# Nanobody substitutions against a putative flagellar protein from Rhodobacterales

Target, a putative flagellar protein or one domain of it: MNSFAQAQRAYAPTQAPIKTARSTEYEVIARISHRMKRAMQQDDFPALAEALHENNKLWTTLAIDVGNPDNLLPDELRARIVYLADFTRQHSHKVMRKTETAVPLLEINAAILKGLKHEVSGK

Starting nanobody: QVQLVESGGGLVQAGDSLRLSCAASGRSLDDLVIAWFRQAPGKEREFVAAINWSDGTTYYADSVRGRFTISKDNAKNTVNLRMNSLKSEDTAIYYCAAFFVELDDDPSEVDSYIYWGQGTQVTVSS

Here is the predicted structure of the unmutated complex.
Amino acid sequence: MNSFAQAQRAYAPTQAPIKTARSTEYEVIARISHRMKRAMQQDDFPALAEALHENNKLWTTLAIDVGNPDNLLPDELRARIVYLADFTRQHSHKVMRKTETAVPLLEINAAILKGLKHEVSGK
Amino acid sequence: QVQLVESGGGLVQAGDSLRLSCAASGRSLDDLVIAWFRQAPGKEREFVAAINWSDGTTYYADSVRGRFTISKDNAKNTVNLRMNSLKSEDTAIYYCAAFFVELDDDPSEVDSYIYWGQGTQVTVSS
Repeated sequence: MNSFAQAQRAYAPTQAPIKTARSTEYEVIARISHRMKRAMQQDDFPALAEALHENNKLWTTLAIDVGNPDNLLPDELRARIVYLADFTRQHSHKVMRKTETAVPLLEINAAILKGLKHEVSGK
Repeated sequence: QVQLVESGGGLVQAGDSLRLSCAASGRSLDDLVIAWFRQAPGKEREFVAAINWSDGTTYYADSVRGRFTISKDNAKNTVNLRMNSLKSEDTAIYYCAAFFVELDDDPSEVDSYIYWGQGTQVTVSS
């Protein structure tokens, strides 16, 4: 659903593309990220395990969406999303084994949230 | 991953001024809130001041408002804390900390912060 043409993007700021940045995907990623962070900070392992599971489901959904033939994202971006989904699953296993913190998962999610919130800057 | 390194601590007299610096590296600071916390012996860490790197919004604890000033230096990737009219109760280890703006947490809460420096000692003698 984020496959806007660049010509449409020239006028999208006046149409308040902020509404798309507040999409269901944005709100879900933010909520899951906040739950992981809070659980980690409070040393609440059951809550952390729940949040990790939800995060894995989120990333599995994202990976499936980029495999959809109707998905218009560039191949390199689609491959990157699949890679991050695999990294997320593997890193979550390390967090469950208590050999790593959830910080890298928060970093990945924060980067995705920035992209969803931010208008195209041309950088 | 963000690396935070504090400097500028030391021993000063009550009434003096001191400037702390927090050097940040590892990635762009554009999406960070960067803050100072302090911890006196036997006490919990308490919020001092914070700044949103991208828009410059600042936050202060009531105990330091009017005496301390937080600022950023884009060229050096540093956040500075200018501390004026220092009092003995300002004696503490001062920590730099950061979190991602996108996670939309309270800048005054310790639990908001996921990156922490090692701290720099400030001692104010009478």

The site is a helical surface where target H34, K37 and Q41 offer polar partners beside a mixed nonpolar and charged patch running from target V103 to K114. The nanobody engages it mainly through its CDR3 loop. All structures and binding outcomes here are computed, and none is measured.

Numbering is sequential along each chain and follows no antibody scheme. Residues belong to the binder unless marked as the target's. Each variant is made from and compared with the incumbent, the best design so far.

## 1. I114F

I114, in CDR3, rests against target K37. For binding to the target, I114F is predicted to be strongly detrimental. No reliable pose emerges, perhaps because a rigid aromatic ring cannot fit the space that isoleucine fills.

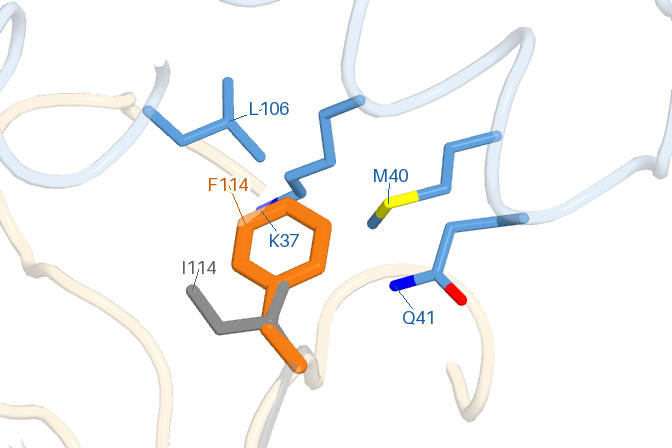
I114F overlaid on the incumbent's pose, with the old side chain gray, the new one orange, and target K37, M40, Q41 and L106 blue. Throughout, dashed lines are the polar contacts of just the one model drawn; a bond that most other predictions lack is treated as absent in the text.

## 2. I114S

Serine replaces the same isoleucine beside target K37. This is expected to hurt binding badly. The nanobody cannot be placed with confidence, and a small polar residue probably offers too little surface to the hydrocarbon stem of the lysine.

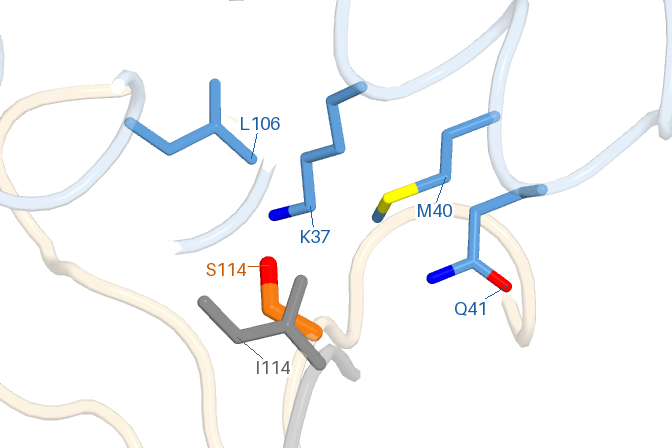
I114S beside target K37, M40, Q41 and L106.

## 3. F100L+D105E

In CDR3, F100 lies against target E107 and A110, while D105 hydrogen-bonds to target H34 and forms a salt bridge with target K37. Modelled in complex, the F100L+D105E variant appears to be a stronger binder, and it becomes the incumbent.

L100 keeps both partners, but E105 has no stable contact, and the S112 backbone loses its bond to target K37. Elsewhere, D31 gains a salt bridge with target K114, E102 reaches target A110, and L103 meets target L106. The loop may settle better onto the nonpolar patch, though neither substitution can be credited alone.

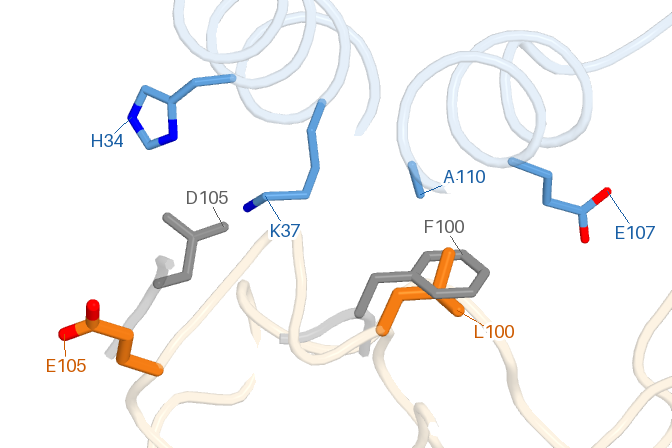
F100L+D105E with target H34, K37, E107 and A110.

## 4. D104P

In the new incumbent, D104 of CDR3 forms a salt bridge with target K37. D104P in the binder weakens predicted binding.

Proline makes no lasting contact. L103 trades target A110 for target S33, and E105 reaches target H34 and K37, but the D111 backbone loses its bonds to target K37 and Q41. Stiffening the loop while removing the bridge probably costs more than the new contacts return.

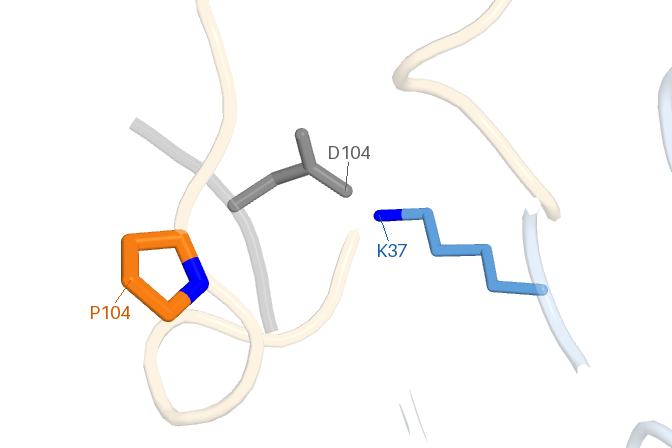
D104P near target K37.

## 5. D55T+Y113D

D55, in CDR2, has no stable contact, while Y113, in CDR3, bonds through its backbone to target Q41. For predicted binding, the pair is highly detrimental. No dependable pose results. Exchanging an aromatic ring for a charge may unsettle CDR3, but an effect of D55T cannot be excluded.

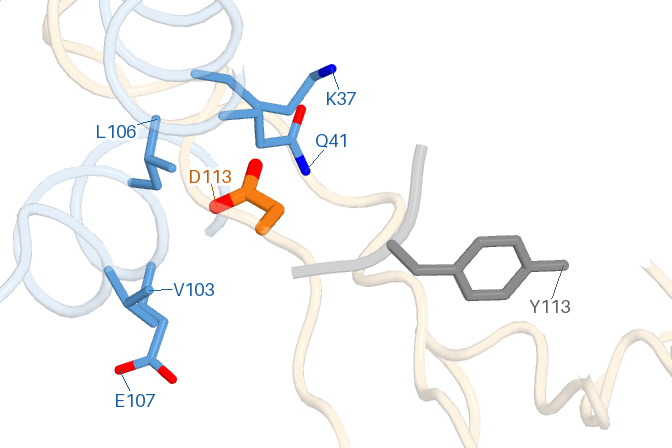
Y113D overlaid on the incumbent's pose, with target K37, Q41, V103, L106 and E107.

## 6. E102D+D104G

E102, in CDR3, lies against target A110 and K114, and D104 pairs with target K37. Together, these substitutions hardly change computed binding, and the incumbent stays.

The shorter D102 keeps both contacts. G104 gives up the salt bridge, while E105 and the L103 backbone gain hydrogen bonds to target H34. A more flexible loop may make up for the lost bridge in this way.

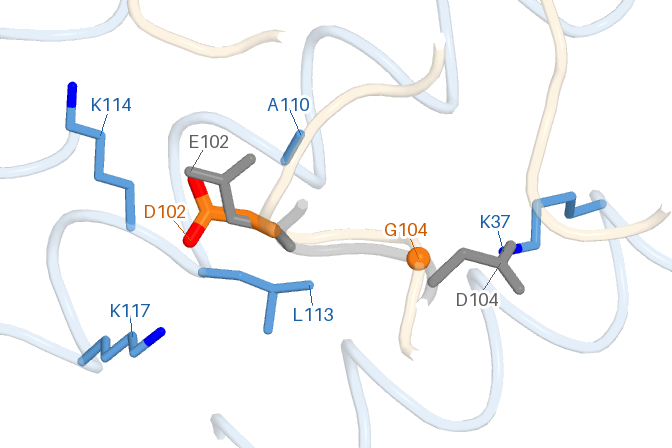
E102D+D104G with target K37, A110, L113, K114 and K117.

## 7. Y113F+Y115S

The Y113 backbone bonds to target Q41. Y115, at the end of CDR3, covers target V103 and E107 and hydrogen-bonds to the latter. The modelled variant looks like a much weaker binder.

F113 keeps its backbone bond, but S115 holds nothing steadily. The pose shifts, bringing Y59 and P107 onto target F4 and separating D31 from target K114 and L103 from target A110. Losing the Y115 ring is the likelier cause, although it is not tested alone.

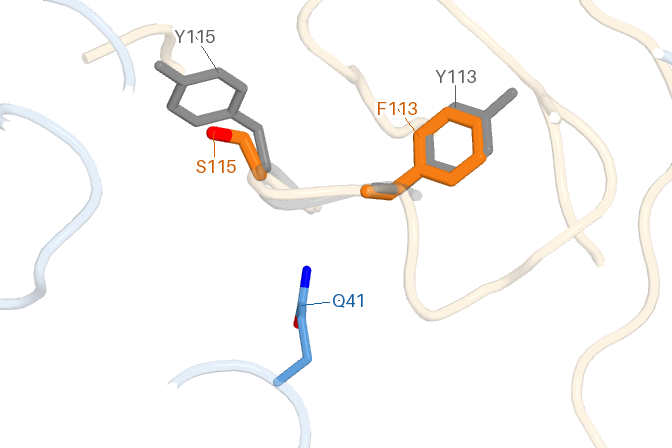
Y113F+Y115S near target Q41, with the incumbent overlaid on the variant's pose.

## 8. L103I+Y115L

L103, in CDR3, sits on target L106 and A110, and Y115 on target V103 and E107. The two substitutions sharply weaken predicted binding, leaving no trustworthy pose. Hydrophobicity alone seems insufficient: isoleucine branches closer to the backbone than leucine, and leucine lacks tyrosine's reach and hydroxyl.

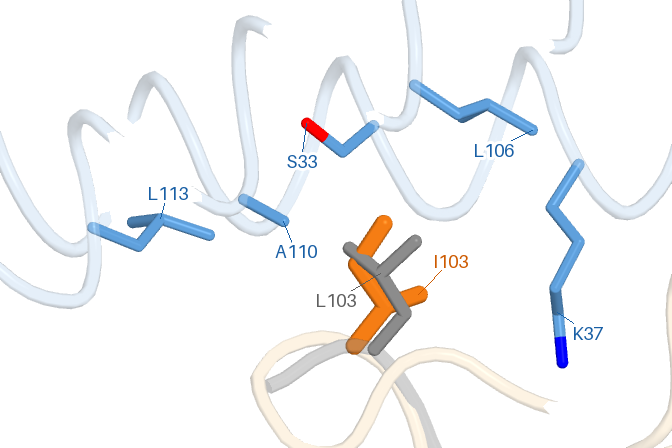
L103I among target S33, K37, L106, A110 and L113.

## 9. D55S+E102L

D55 has no regular partner, while E102 touches target A110 and K114. For binding, this combination is predicted to be very harmful. The complex has no well-defined pose. Leucine may remove a useful negative charge near target K114, though the CDR2 substitution could also contribute.

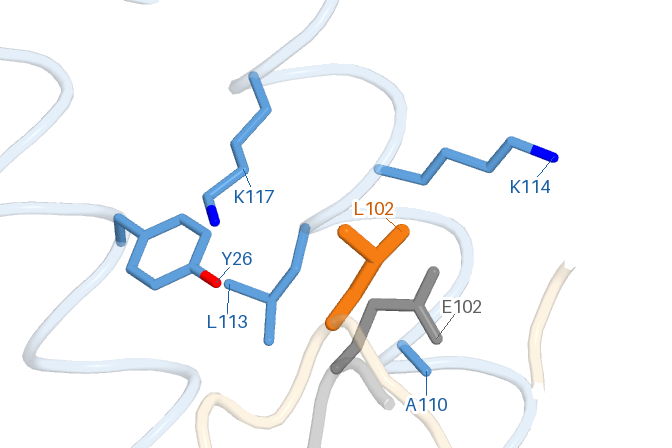
E102L with target Y26, A110, L113, K114 and K117.

## 10. D111E+I114R

D111, in CDR3, bonds through its backbone to target K37 and Q41, and I114 leans on that same lysine. This pair is expected to hurt binding severely. No convincing pose is found. Arginine would put a positive charge beside target K37, a plausible cause that cannot be separated from D111E.

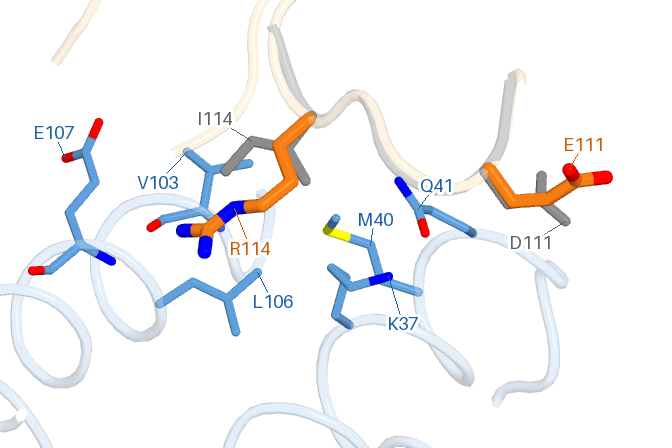
D111E+I114R overlaid on the incumbent's pose, with target K37, M40, Q41 and L106.

## 11. E102W

Tryptophan replaces the glutamate lying against target A110 and K114. In the modelled complex, E102W appears to be a weaker binder.

W102 keeps both contacts and adds target K117, and the L103 backbone bonds to target H34. The extra contact brings no net gain, which suggests that an acid suits these target lysines better than a large neutral ring.

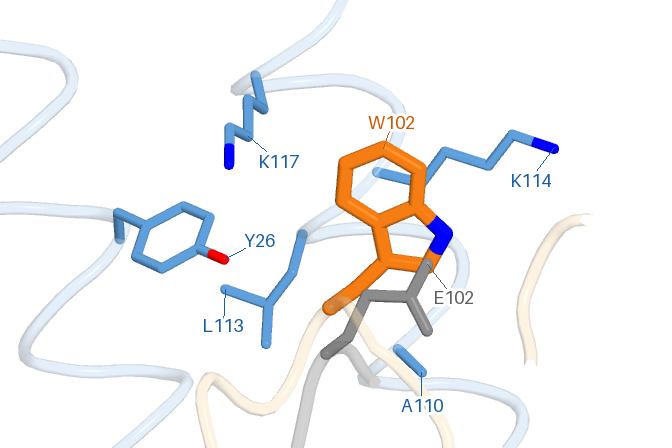
E102W with target Y26, A110, L113, K114 and K117.

## 12. D104P+Y113V

D104 pairs with target K37, and the Y113 backbone with target Q41. These substitutions greatly weaken computed binding, and the pose becomes uncertain. Proline alone is already unfavorable in this incumbent, and a β-branched valine may further distort the backbone facing target Q41.

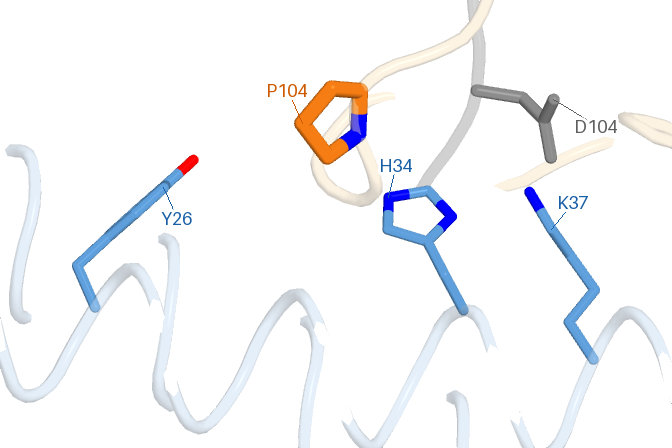
D104P with target Y26, H34 and K37.

## 13. S112L+I114D

S112, in CDR3, only grazes target K37 and Q41, while I114 rests on target K37. For predicted binding, S112L+I114D is strongly detrimental.

No reliable pose remains. Aspartate could in principle pair with lysine, but position 114 seems to need a fitted nonpolar side chain. The added bulk at 112 may also interfere.

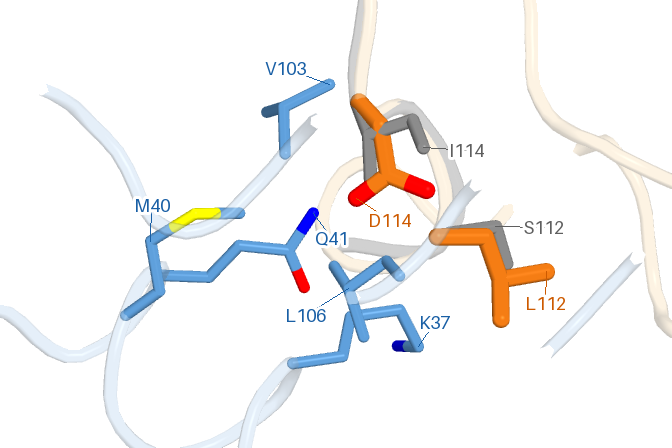
S112L+I114D overlaid on the incumbent's pose, with target K37, M40, Q41, V103 and L106.

## 14. D31N

D31, in CDR1, touches target K114 and forms a salt bridge with it. Changing it to asparagine is predicted to help binding, so D31N joins F100L+D105E in the incumbent.

N31 has no persistent contact, and none is gained elsewhere. The contacts do not explain why the neutral amide does better.

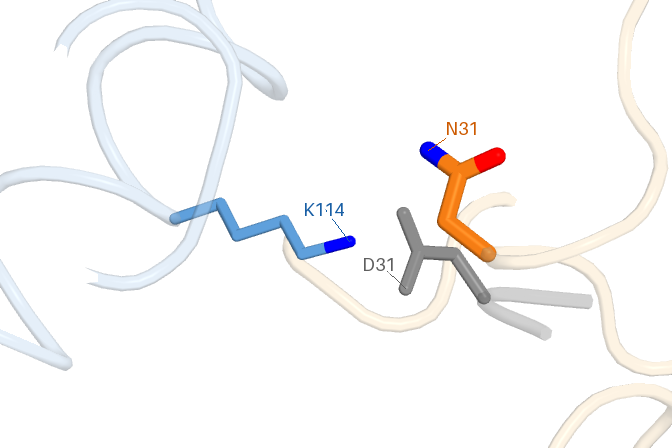
D31N near target K114.

## 15. D104P+D111L

D104 bridges to target K37, and the D111 backbone bonds to target K37 and Q41. Modelled with the target, this variant seems a far weaker binder.

P104 loses the bridge. L111 lies against target Q41 and keeps only that backbone bond. New hydrogen bonds from E105 to target H34 and from the S112 backbone to target K37 apparently cannot offset replacing two acids near that lysine.

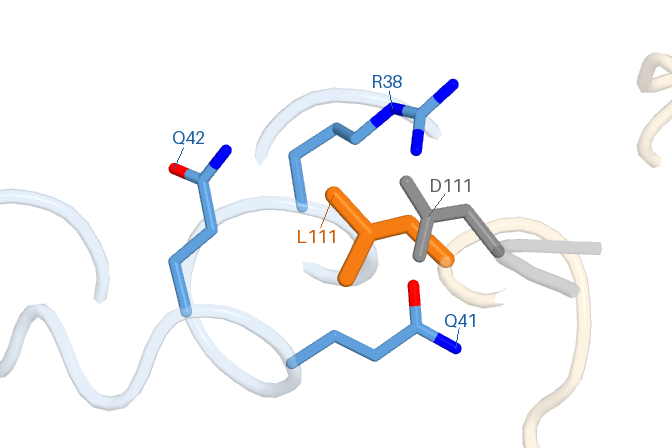
D111L with target R38, Q41 and Q42.

## 16. N31D+D111L

N31 has no stable partner, and the D111 backbone holds target K37 and Q41. Together, the substitutions weaken predicted binding.

The restored D31 only brushes target K114, and L111 keeps both backbone bonds. Undoing the favorable D31N may account for some of the loss.

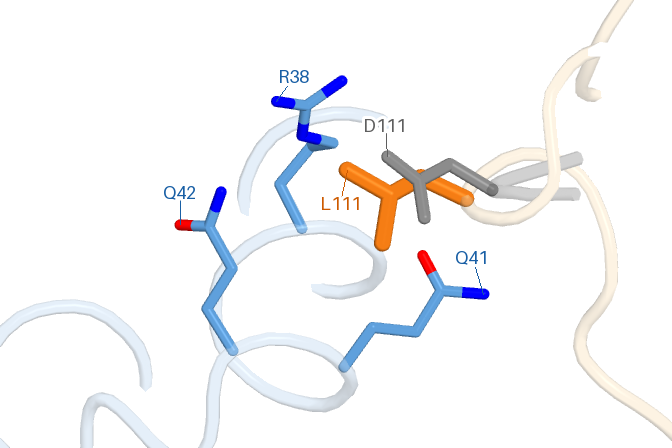
D111L beside target R38, Q41 and Q42.

## 17. D111L

Here only D111 changes, at its backbone contact with target K37 and Q41. For binding to the target, D111L is computed to be detrimental.

Both bonds survive, which points to the side chain. Aspartate may complement nearby positive charge or steady the loop in a way that leucine cannot.

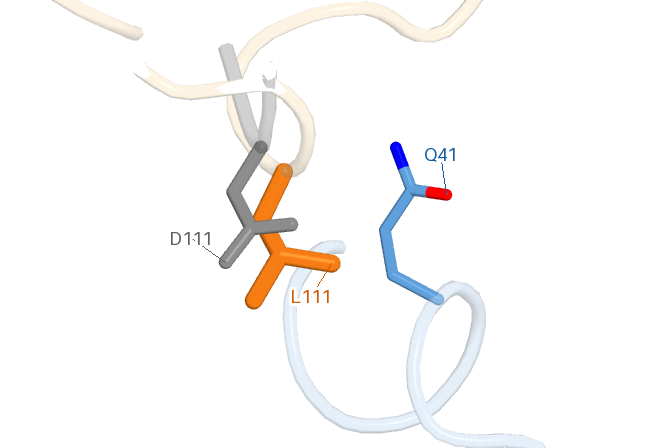
D111L next to target Q41.

## 18. D104P+E105D

D104 forms the salt bridge with target K37, while E105 has no lasting contact. This pair is expected to help binding, and it becomes the incumbent.

D105 takes over the bridge, and P104 lightly touches target H34. L103 gains target S33, and the backbone bond to target K37 passes from D111 to S112. Proline is unfavorable in the earlier variants carrying E105, so it probably suits the loop only when a neighboring aspartate supplies the bridge.

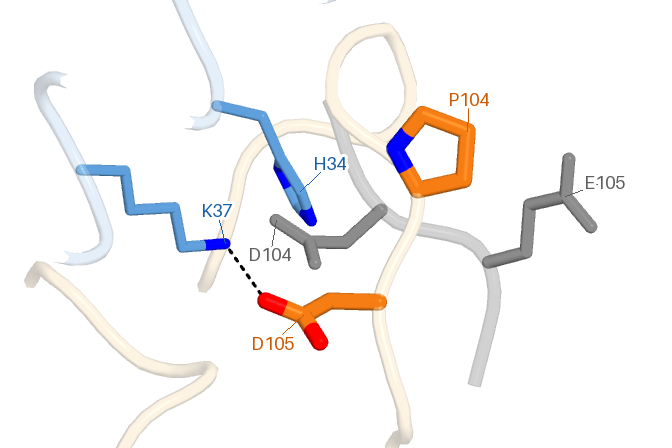
D104P+E105D with target H34 and K37.

## The best design and what the target wants

Variant 18 is the best overall, with far better predicted binding than the start and a confidently modelled interface. It carries D31N+F100L+D104P, with position 105 back to its original aspartate.

Final nanobody: QVQLVESGGGLVQAGDSLRLSCAASGRSLDNLVIAWFRQAPGKEREFVAAINWSDGTTYYADSVRGRFTISKDNAKNTVNLRMNSLKSEDTAIYYCAAFLVELPDDPSEVDSYIYWGQGTQVTVSS

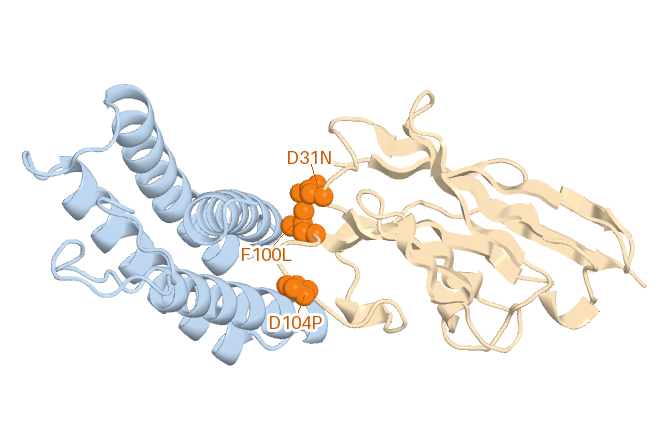
The whole final complex, with the target pale blue, the binder pale orange, and side chains that differ from the start as orange spheres.

The predictions favor an interface carried by CDR3, with aliphatic side chains fitted against the helices: L100 on target E107 and A110, L103 on target S33 and L106, and I114 on target K37 and L106. Y115 adds a ring against target V103 and a hydrogen bond to target E107. Every variant replacing I114, Y113 or Y115 fares much worse, although only I114 is tested alone.

They also favor acids at 102, near target K114, and at 111, along with an aspartate at 105 that pairs with target K37 when 104 is proline. The backbone from 111 to 113 should stay within bonding reach of target K37 and Q41. At 31, neutral asparagine is preferred to aspartate.

The predictions argue against aromatic, polar or charged replacements at 114, smaller side chains at 115, nonaromatic ones at 113, bulky hydrophobic ones at 102 or 111, and proline at 104 with glutamate at 105.